# A greasy patch with a few charges: designing against a C1q domain

One glutamate stands out on this target, because it puts a negative charge into a site built largely from nonpolar side chains. A binder here has to cover the greasy surface without ignoring the charge. The target is a C1q domain-containing protein from the pearl oyster Pinctada imbricata, and the binder is a 65-residue minibinder.

Target sequence: MTRNLKAPSPIYFSATLSSTFITTKSSDILVYNNVITNKGNGYNPSNGTFVCPRDGTYLIAYSVLNKRQNTLHAYLRINGSDKIKAVARGDHTFTSAERVSIHELRKGDQVNVIVSEQGSQVFGYSFSNFAATYIPG

Starting binder sequence: MNEIIFSFKKKDKKGFTDRYYAVRVKGKIYFIIFLPNRNPIPRTEASKEIREEGKKKLKKKLKKN

The predicted pose of the binder on its target:
């Protein structure tokens, strides 16, 4: 008979963009393709989506570096609901925006980052990041 | 409710900047390092020294509100 007193195994991921990502439609998913770590195997770099492997509380971070184009609006999307907006203004310099937020997720919840504007350019070379970690509570 | 209350930075002895988040989870307040570009991601509760610093910062924030 085993008591359930041990801390659950860790879940976290971190991914970056290896090259500049150009959106091809409105509300396009920003596919952070360069995986730094993927403990728990919830992140899919082919489609840019974290599928929550276990119910719990997660810290989630994303950042975007806008390449001197039109203003870029990004959102953290959870099960199709757009949350946690970031605005990276277009000007004559590179402009970044970053957000960190906390969420209760259920197994199977889908989390990704979307960009509202078609034709937006998000600078790569590991300047832009998407990451999350489970917090045992 | 679960929320991030605030965050703060602290340089380690090597000069790298660590960021800590004061979070409320199920009514309890934790101070957690979260560095999304690291492998493994630091995600554990902050050291005793950092927790005490975070508690002082939290106290000041609550008095202003």
């Amino acid at each position: 008979m085993t008591r359930n007193l041990k801390a659950p195994s860790p879940i976290y991921f971190s991914a970056t963009l290896s090259s500049t990502f150009i959106t091809t439609k409105s509300s396009d998913i920003l596919v952070y393709n360069n995986v730094i770590t993927n403990k728990g195997n919830g992140y899919n770099p082919s489609n840019g989506t974290f599928v929550c492997p276990r119910d719990g509380t997660y810290l989630i971070a994303y950042s975007v570096l806008n390449k001197r184009q039109n203003t870029l609006h990004a959102y953290l999307r959870i099960n199709g609901s757009d949350k946690i907006k970031a605005v990276a203004r277009g000007d004559h310099t590179f402009t970044s925006a970053e957000r960190v937020s906390i969420h209760e997720l259920r197994k199977g919840d889908q989390v990704n980052v979307i960009v509202s504007e078609q034709g937006s350019q998000v600078f790569g070379y590991s300047f832009s990041n998407f990451a999350a970690t489970y917090i045992p509570g | 409710m679960n929320e991030i209350i605030f965050s703060f930075k602290k340089k380690d002895k090597k000069g790298f900047t660590d960021r800590y988040y004061a979070v409320r989870v199920k009514g309890k307040i934790y101070f957690i390092i979260f560095l999304p570009n690291r492998n493994p991601i630091p995600r554990t509760e902050a050291s005793k020294e950092i927790r005490e610093e975070g508690k002082k910062k939290l106290k000041k924030k609550l008095k202003k509100n």

That glutamate is Glu104. Around it, the target offers Leu59, Ala61, Val100 and Ile102 from its strands, and Ile135, Pro136 and Gly137 from a loop. In the starting design, the binder's Asn2 hydrogen-bonds to the target's Thr57 and Glu104, Ile4 and Tyr21 pack on Val100, and Phe34 reaches into the nonpolar patch.

Every structure and every verdict on binding below is inferred from computed models; nothing here was measured. Each trial is compared with the incumbent, the best design so far, and a variant replaces the incumbent only if it is predicted to bind better.

## The Phe34 loop and the Asn2 end

Trial 1. Briefly: V25A + F34W and binding?

Prediction: Impairs it. In the incumbent, Val25 on strand 2 packs on the target's Thr57, while Phe34, in the loop after strand 3, packs on Leu59, Ala61, Val100 and Thr133. With both mutations the model no longer settles on a trustworthy placement. One residue shrinks and the other grows, so a poorer fit is a reasonable inference, but the pair can't be split. The starting design remains the incumbent.

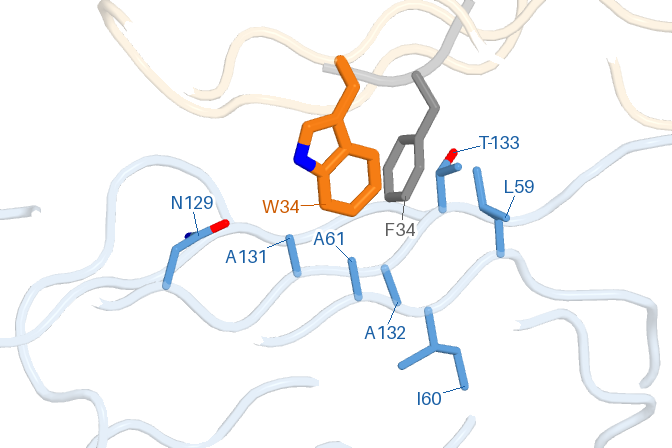
Close-up of F34W, with the old side chain in gray, the new one in orange and target residues including Leu59, Ala61 and Thr133 in blue. Only one of the repeated predictions is pictured each time, with dashes for its possible hydrogen bonds; only those that persist from model to model count as bonds in the text.

Trial 2. Classify the effect of E3I + Y21K + P36N on binding to the target as increased, decreased, or unchanged.

Prediction: Decreased, by a wide margin. Glu3 makes only slight contact with the target's Ile102. Tyr21, on strand 2, packs on Val100, and Pro36 packs on Ala61 while its backbone hydrogen-bonds to Ser14. None of these contacts can be relied on in the variant, whose placement is uncertain. Putting a charged lysine where an aromatic ring met a valine probably hurts, though the trial doesn't isolate it. The incumbent is unchanged.

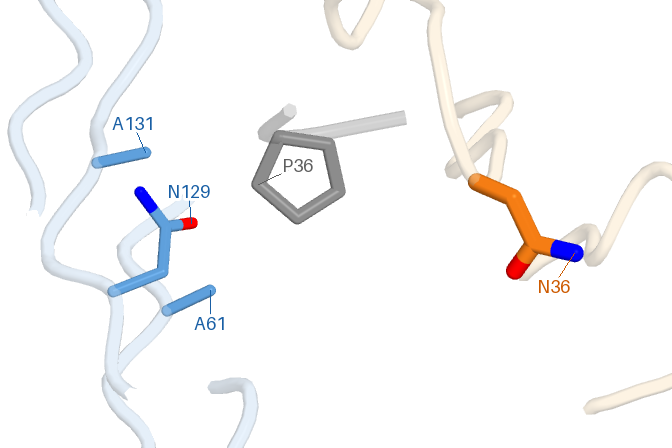
Close-up of P36N, laid onto the earlier design's pose, near the target's Ala61, Asn129 and Ala131.

Trial 3. I only have budget for variants that improve binding. Does N2P + T17E qualify?

Prediction: It qualifies; binding goes up. Asn2 sits in the loop at the binder's start, hydrogen-bonded to the target's Thr57 and Glu104. Pro2 gives up those bonds and instead packs on Thr57, Ile102, His103 and Glu104. The likely gain is nonpolar contact over a broader area. Residue 17, on strand 2, has no lasting target contact before or after, and its share of the gain is untested. Both mutations carry forward in the new incumbent.

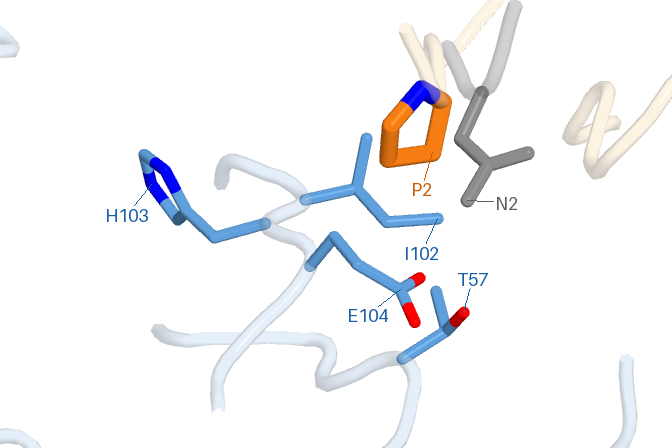
Close-up of N2P beside the target's Thr57, Ile102, His103 and Glu104.

Trial 4. Briefly: F34D and binding?

Prediction: Impairs it, severely. This is a single mutation, so the effect belongs to position 34. Phe34 packs on the target's Leu59, Ala61, Val100 and Thr133; with Asp34, no dependable pose remains. The inference is simple: a small, negatively charged side chain is a poor substitute for an aromatic ring on a mostly nonpolar surface. The N2P + T17E design stays in place.

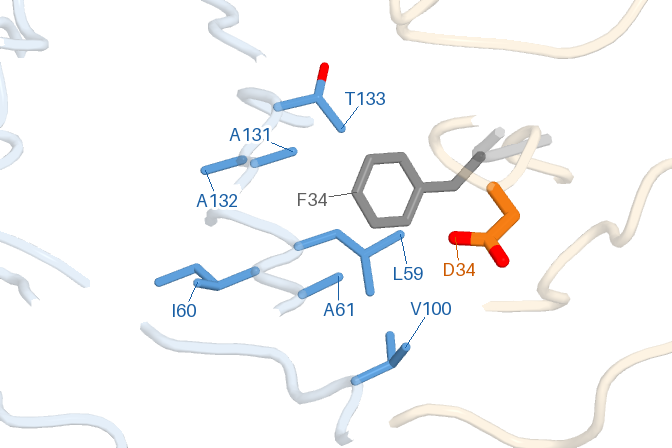
Close-up of F34D among target residues including Leu59, Ala61, Val100 and Thr133.

Trial 5. Classify the effect of L35D on binding to the target as increased, decreased, or unchanged.

Prediction: Increased. Residue 35 is right beside Phe34 in the loop, yet neither Leu35 nor Asp35 holds a target contact. The changes are in its neighbors. Tyr30 now packs on the target's Gly137, Phe34 adds Ala132, and Pro36 packs on Ala131 instead of Ala61. Pro36 also loses its backbone hydrogen bond to Ser14, and Asn39 stops packing on Ile36. With gains and losses mixed, the contacts don't fully explain the result. L35D joins the incumbent.

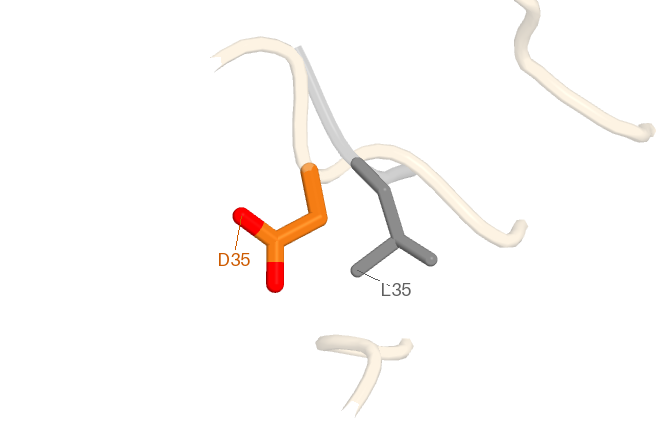
Close-up of L35D, where no target residue is close enough to be drawn.

## The loop from Pro36 to Pro42

Trial 6. I only have budget for variants that improve binding. Does I29V + R38G + K55R qualify?

Prediction: It doesn't; binding goes down. Residue 29 is on strand 3, 38 in the loop and 55 on the helix, and none of them has a steady target contact in either design. The one recorded loss is at a distance: Pro2 no longer packs on the target's His103. That is thin evidence for a cause, and the three mutations can't be separated. The incumbent keeps Ile29, Arg38 and Lys55.

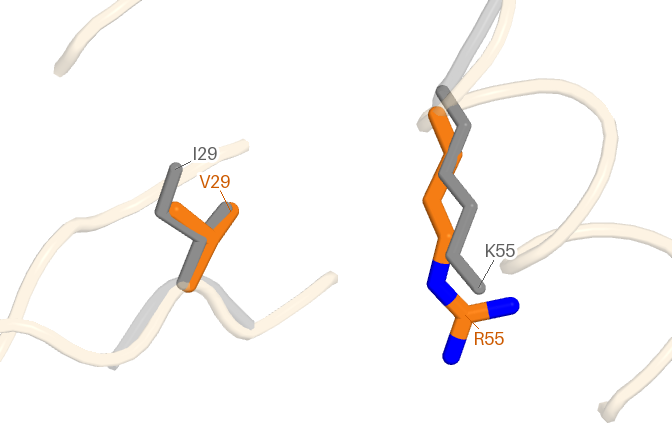
Close-up of I29V and K55R, with no target residue near enough to be drawn.

Trial 7. Briefly: N37H + P42W and binding?

Prediction: Impairs it. Asn37 only grazes the target's Glu98 and Asn129, while His37 forms a hydrogen bond to Glu98. Farther along the loop, Pro42 packs on Tyr12 and Thr133; Trp42 keeps Tyr12 but loses Thr133, and neighboring Ile41 loses its own packing on Tyr12. Perhaps the bulky tryptophan crowds this spot, and the new hydrogen bond doesn't make up for it. Neither mutation was tested alone, and neither is kept.

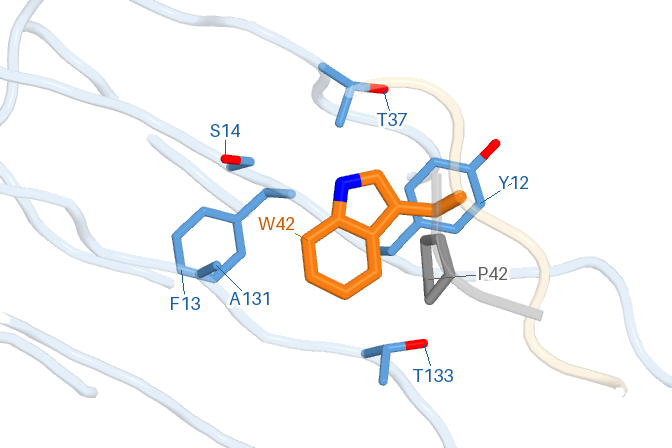
Close-up of P42W near target residues including Tyr12, Thr37 and Thr133.

Trial 8. Classify the effect of P36D on binding to the target as increased, decreased, or unchanged.

Prediction: Decreased, and by a lot. Pro36 packs on the target's Ala131, whereas Asp36 finds no steady partner. The whole pose moves: Pro2 loses His103, Tyr30 loses Gly137 and Phe34 loses Val100. A negative charge has little to gain beside an alanine, which is a plausible reason for the damage. Here the mutation stands alone, so the penalty is its own. Pro36 stays in the incumbent.

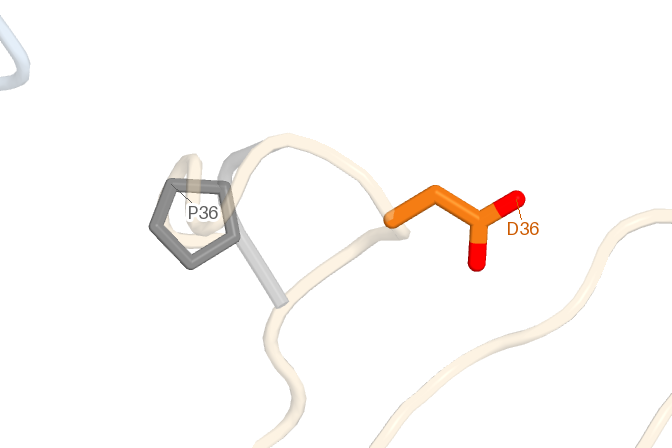
Close-up of P36D, with the old binder laid onto the new pose and no target residue close enough to be drawn.

Trial 9. I only have budget for variants that improve binding. Does P42Y + E45P qualify?

Prediction: It doesn't; binding goes down. Tyr42 holds on to the target's Thr133 and picks up Pro136, but loses the Tyr12 contact that Pro42 makes. Residue 45 touches nothing on the target in either form. Nearby, Pro36 regains a backbone hydrogen bond to Ser14 and Pro40 swaps Ile36 for Tyr12, while Thr44 loses Pro136. The larger side chain seems to reshuffle the loop without a net benefit, though E45P may contribute. The incumbent still has Pro42 and Glu45.

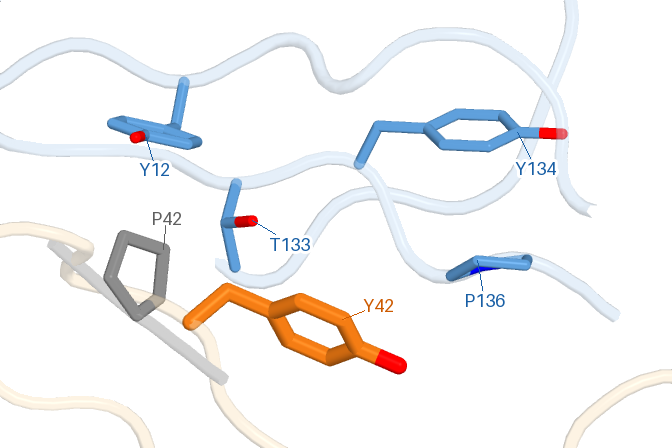
Close-up of P42Y beside the target's Tyr12, Thr133, Tyr134 and Pro136.

Trial 10. Briefly: N39V and binding?

Prediction: Impairs it. Asn39, in the middle of the loop, has no steady target contact in the incumbent. Val39 does find one, packing on the target's Ile36 and Thr37, as a nonpolar side chain might. Meanwhile Pro2 loses His103, Pro36 loses Ala131 and Ile41 loses Tyr12. The likely lesson is that a local gain can cost more elsewhere than it brings. Asn39 is retained.

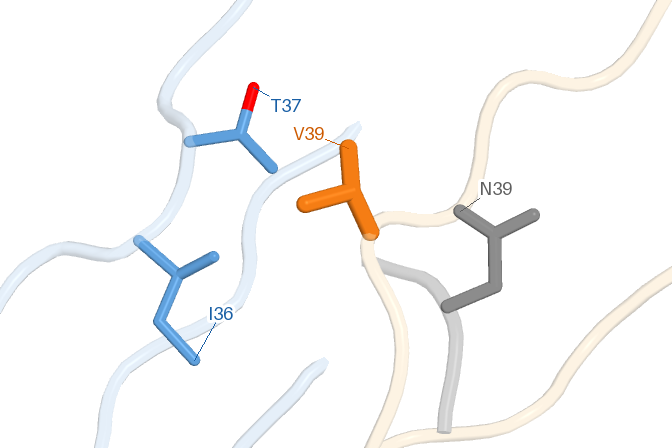
Close-up of N39V beside the target's Ile36 and Thr37.

## Strand 1, the loop and the helix

Trial 11. Classify the effect of I4V + Y30S + P36L on binding to the target as increased, decreased, or unchanged.

Prediction: Decreased, by a large amount. Ile4, on strand 1, packs on the target's Leu59, Val100, Ser101 and Ile102; Tyr30, on strand 3, packs on Gly137; Pro36 packs on Ala131. The variant has no pose reliable enough to show what replaces them. Serine is smaller than tyrosine and lacks its ring, so lost packing there is a fair suspicion, but the blame can't be assigned among three mutations. All three are dropped.

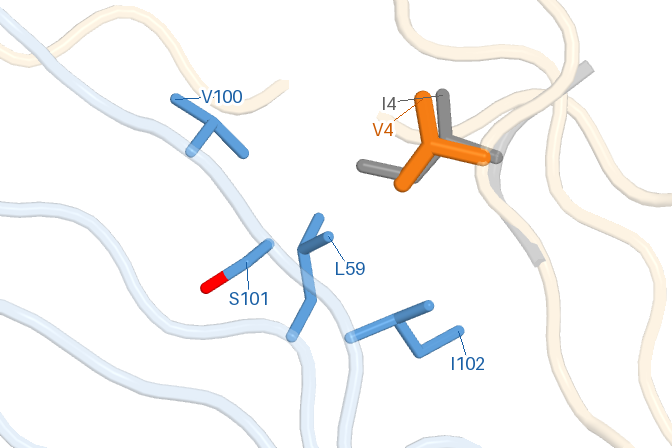
Close-up of I4V near the target's Leu59, Val100, Ser101 and Ile102.

Trial 12. I only have budget for variants that improve binding. Does F16R + N39V qualify?

Prediction: It doesn't; binding goes down. Residue 16, on strand 2, has no steady target contact as Phe or Arg, and this time Val39 has none either. Pro36 trades the target's Ala131 for Ala61, Pro2 loses His103 and Ile41 loses Tyr12. Trial 10 already predicts that N39V does harm by itself, which may be enough to account for this result; what F16R adds is unknown. The incumbent holds.

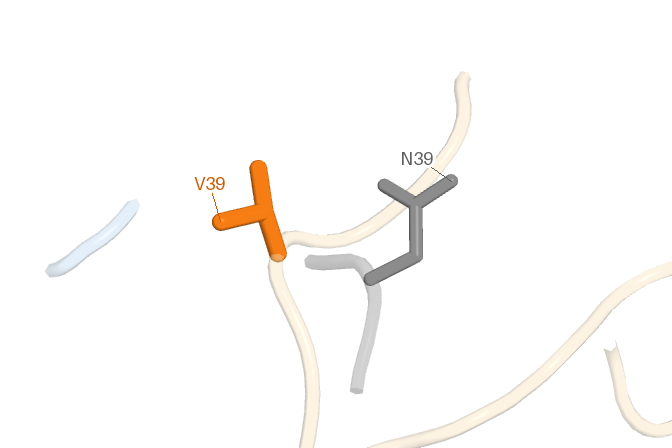
Close-up of N39V in the variant that also carries F16R, with no target residue close enough to be drawn.

Trial 13. Briefly: I4T + F34L + E45K and binding?

Prediction: Impairs it. Thr4 keeps only a faint touch on the target's Ile102, and Leu34 only light contact with Leu59 and Thr133, where Phe34 covers seven residues from Leu59 to Thr133. Residue 45 has no steady contact either way. The pose shifts, bringing a backbone hydrogen bond from Asn37 to Ser14 and packing by Arg38 on Ala61, but Pro2, Pro36 and Pro40 each lose a contact. Leucine is smaller than phenylalanine and has no ring, which probably matters, although the mutations came together. None is adopted.

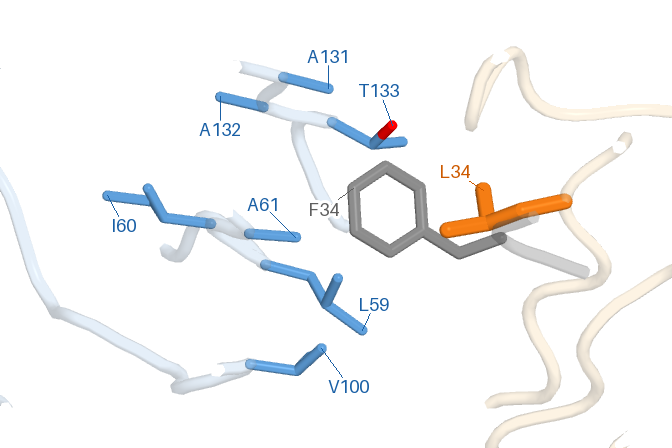
Close-up of F34L among target residues including Leu59, Ala61, Val100 and Ala132.

Trial 14. Classify the effect of K61W on binding to the target as increased, decreased, or unchanged.

Prediction: Unchanged. Position 61 lies on the helix and has no steady target contact as Lys or Trp. Swapping a charged side chain for a large aromatic one makes no visible difference to the modelled interface, as might be expected of a residue that doesn't take part in it. With nothing gained, the incumbent keeps Lys61.

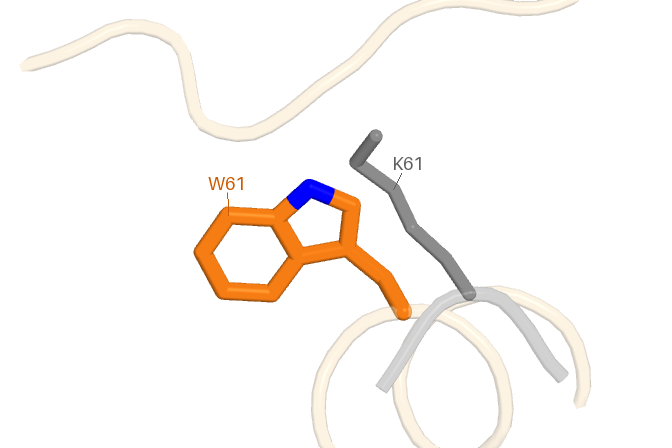
Close-up of K61W on the helix, with no target residue close enough to be drawn.

Trial 15. I only have budget for variants that improve binding. Does P2S + P42I + E45K qualify?

Prediction: It doesn't; binding goes down. Ser2 hydrogen-bonds to the target's Glu104 and packs on Ile102, but gives up Thr57 and His103. Ile42 packs on Pro136 in place of Tyr12 and Thr133. The binder's Lys9 and Arg19 gain salt bridges with Glu98, yet Tyr30, Phe34 and Pro40 each lose a contact. New polar links apparently don't offset the lost packing, though the trio leaves each share uncertain. Pro2, Pro42 and Glu45 remain.

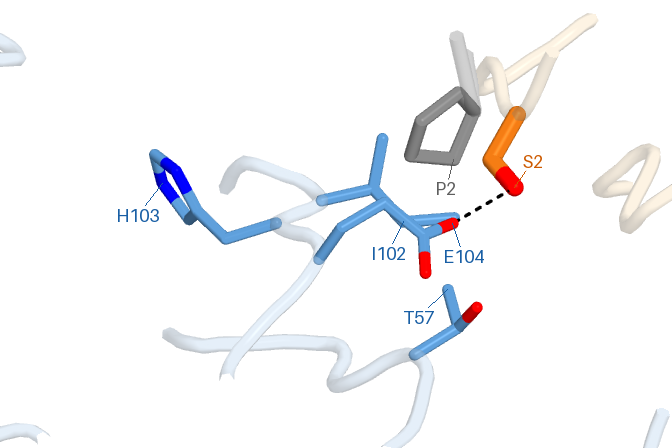
Close-up of P2S beside the target's Thr57, Ile102, His103 and Glu104.

## Ile4, strand 3 and Arg38

Trial 16. Briefly: I4V + I29V + I33G and binding?

Prediction: Improves it. On strand 1, Val4 keeps the target's Ile102 but drops Leu59, Val100 and Ser101. Residues 29 and 33, both on strand 3, have no steady target contact before or after. Counted by contacts, this looks like a loss, so the interface doesn't explain the gain, and no single mutation can claim it. The three go forward together as part of the new incumbent.

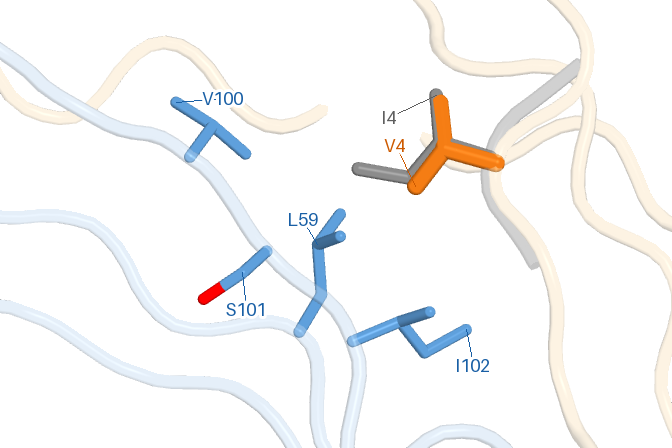
Close-up of I4V near the target's Leu59, Val100, Ser101 and Ile102.

Trial 17. Classify the effect of R38G on binding to the target as increased, decreased, or unchanged.

Prediction: Decreased. Arg38 has no steady target contact, and Gly38 merely brushes Ser14, Asn129 and Ala131. Elsewhere, Val23 gains Leu59, and Val25 and Tyr30 both gain Ile135, but Phe34 loses Ile60, Ala131 and Ala132. That reduced packing by the aromatic ring is the likeliest cost. Since R38G is alone here, the loss is attached to it, and Arg38 stays.

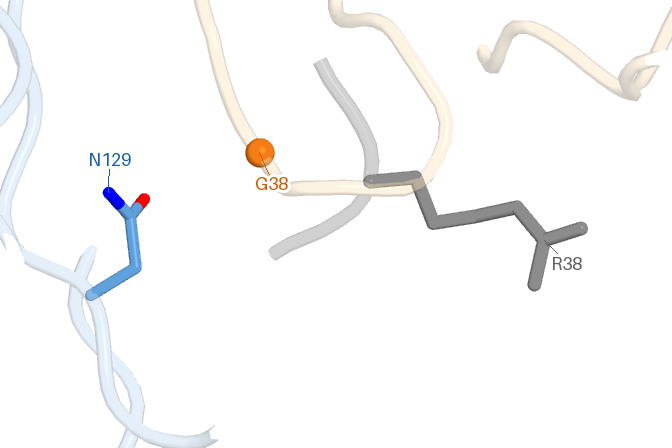
Close-up of R38G near the target's Asn129, with the old binder laid onto the new pose.

Trial 18. I only have budget for variants that improve binding. Does R38G + K55R qualify?

Prediction: It doesn't; binding goes down. The pose shifts, and the contact changes match those of R38G alone, including Phe34's loss of Ile60, Ala131 and Ala132. Residue 55, on the helix, has no steady target contact as Lys or Arg. R38G probably accounts for the drop; K55R, which swaps one positive charge for another, at least doesn't rescue it. The incumbent stands.

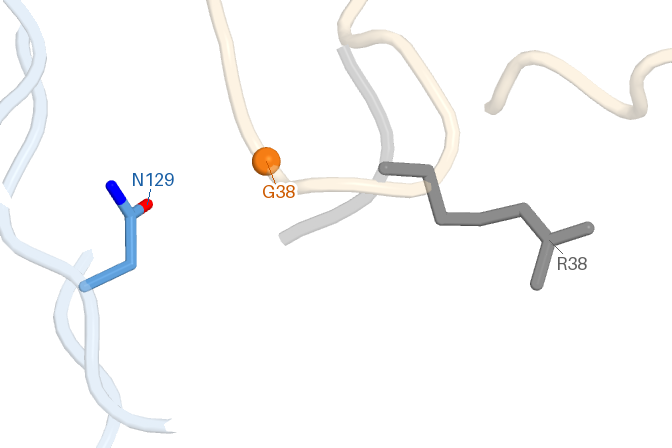
Close-up of R38G in the variant that also carries K55R, near the target's Asn129, with the old binder laid onto the new pose.

## What this target wants from a binder

The best design is the incumbent from trial 16. It carries N2P + I4V + T17E + I29V + I33G + L35D and is predicted to bind far better than the starting design.

Final binder sequence: MPEVIFSFKKKDKKGFEDRYYAVRVKGKVYFIGFDPNRNPIPRTEASKEIREEGKKKLKKKLKKN

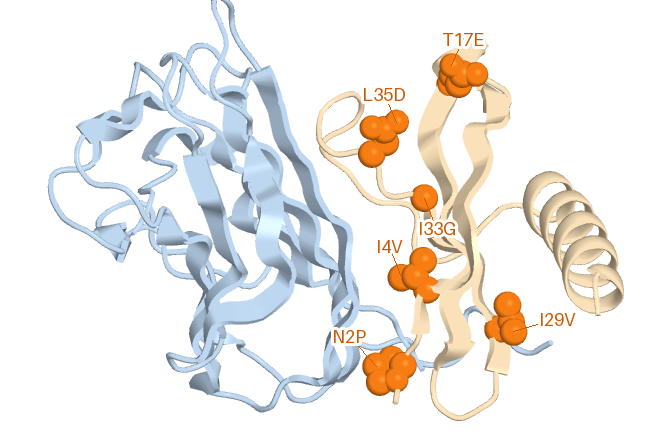
The whole final complex, with the target in pale blue, the binder in pale orange and the side chains that differ from the start as orange spheres.

The predictions favor a large aromatic side chain at position 34, where Phe34 packs on the target from Leu59 to Thr133. Aspartate there is heavily penalized on its own; tryptophan and leucine also lose, but only alongside other mutations. Position 36 favors proline: aspartate alone is costly, and asparagine and leucine appear only in combinations that do badly.

Position 2 favors compact, nonpolar proline against Thr57, Ile102 and Glu104, with the caution that both its arrival and its replacement by serine came with other changes. Proline also looks best at position 42, by Tyr12 and Thr133, since tryptophan, tyrosine and isoleucine all accompany losses. At position 4, valine is acceptable in the best design, but it also appears in a failed trio, so its own value is open.

Residues without steady target contacts still deserve care. Asp35 helps, while N39V and R38G each hurt when tested alone. Lys61, by contrast, tolerates tryptophan.

What to avoid, on these predictions, is charge at positions 34 and 36, and trading nonpolar packing for a polar link. New bonds to Glu98 or Glu104 appear in variants that still lose overall. The safer course is to protect the packing around Phe34 first, then judge any new contact by what the rest of the interface gives up for it.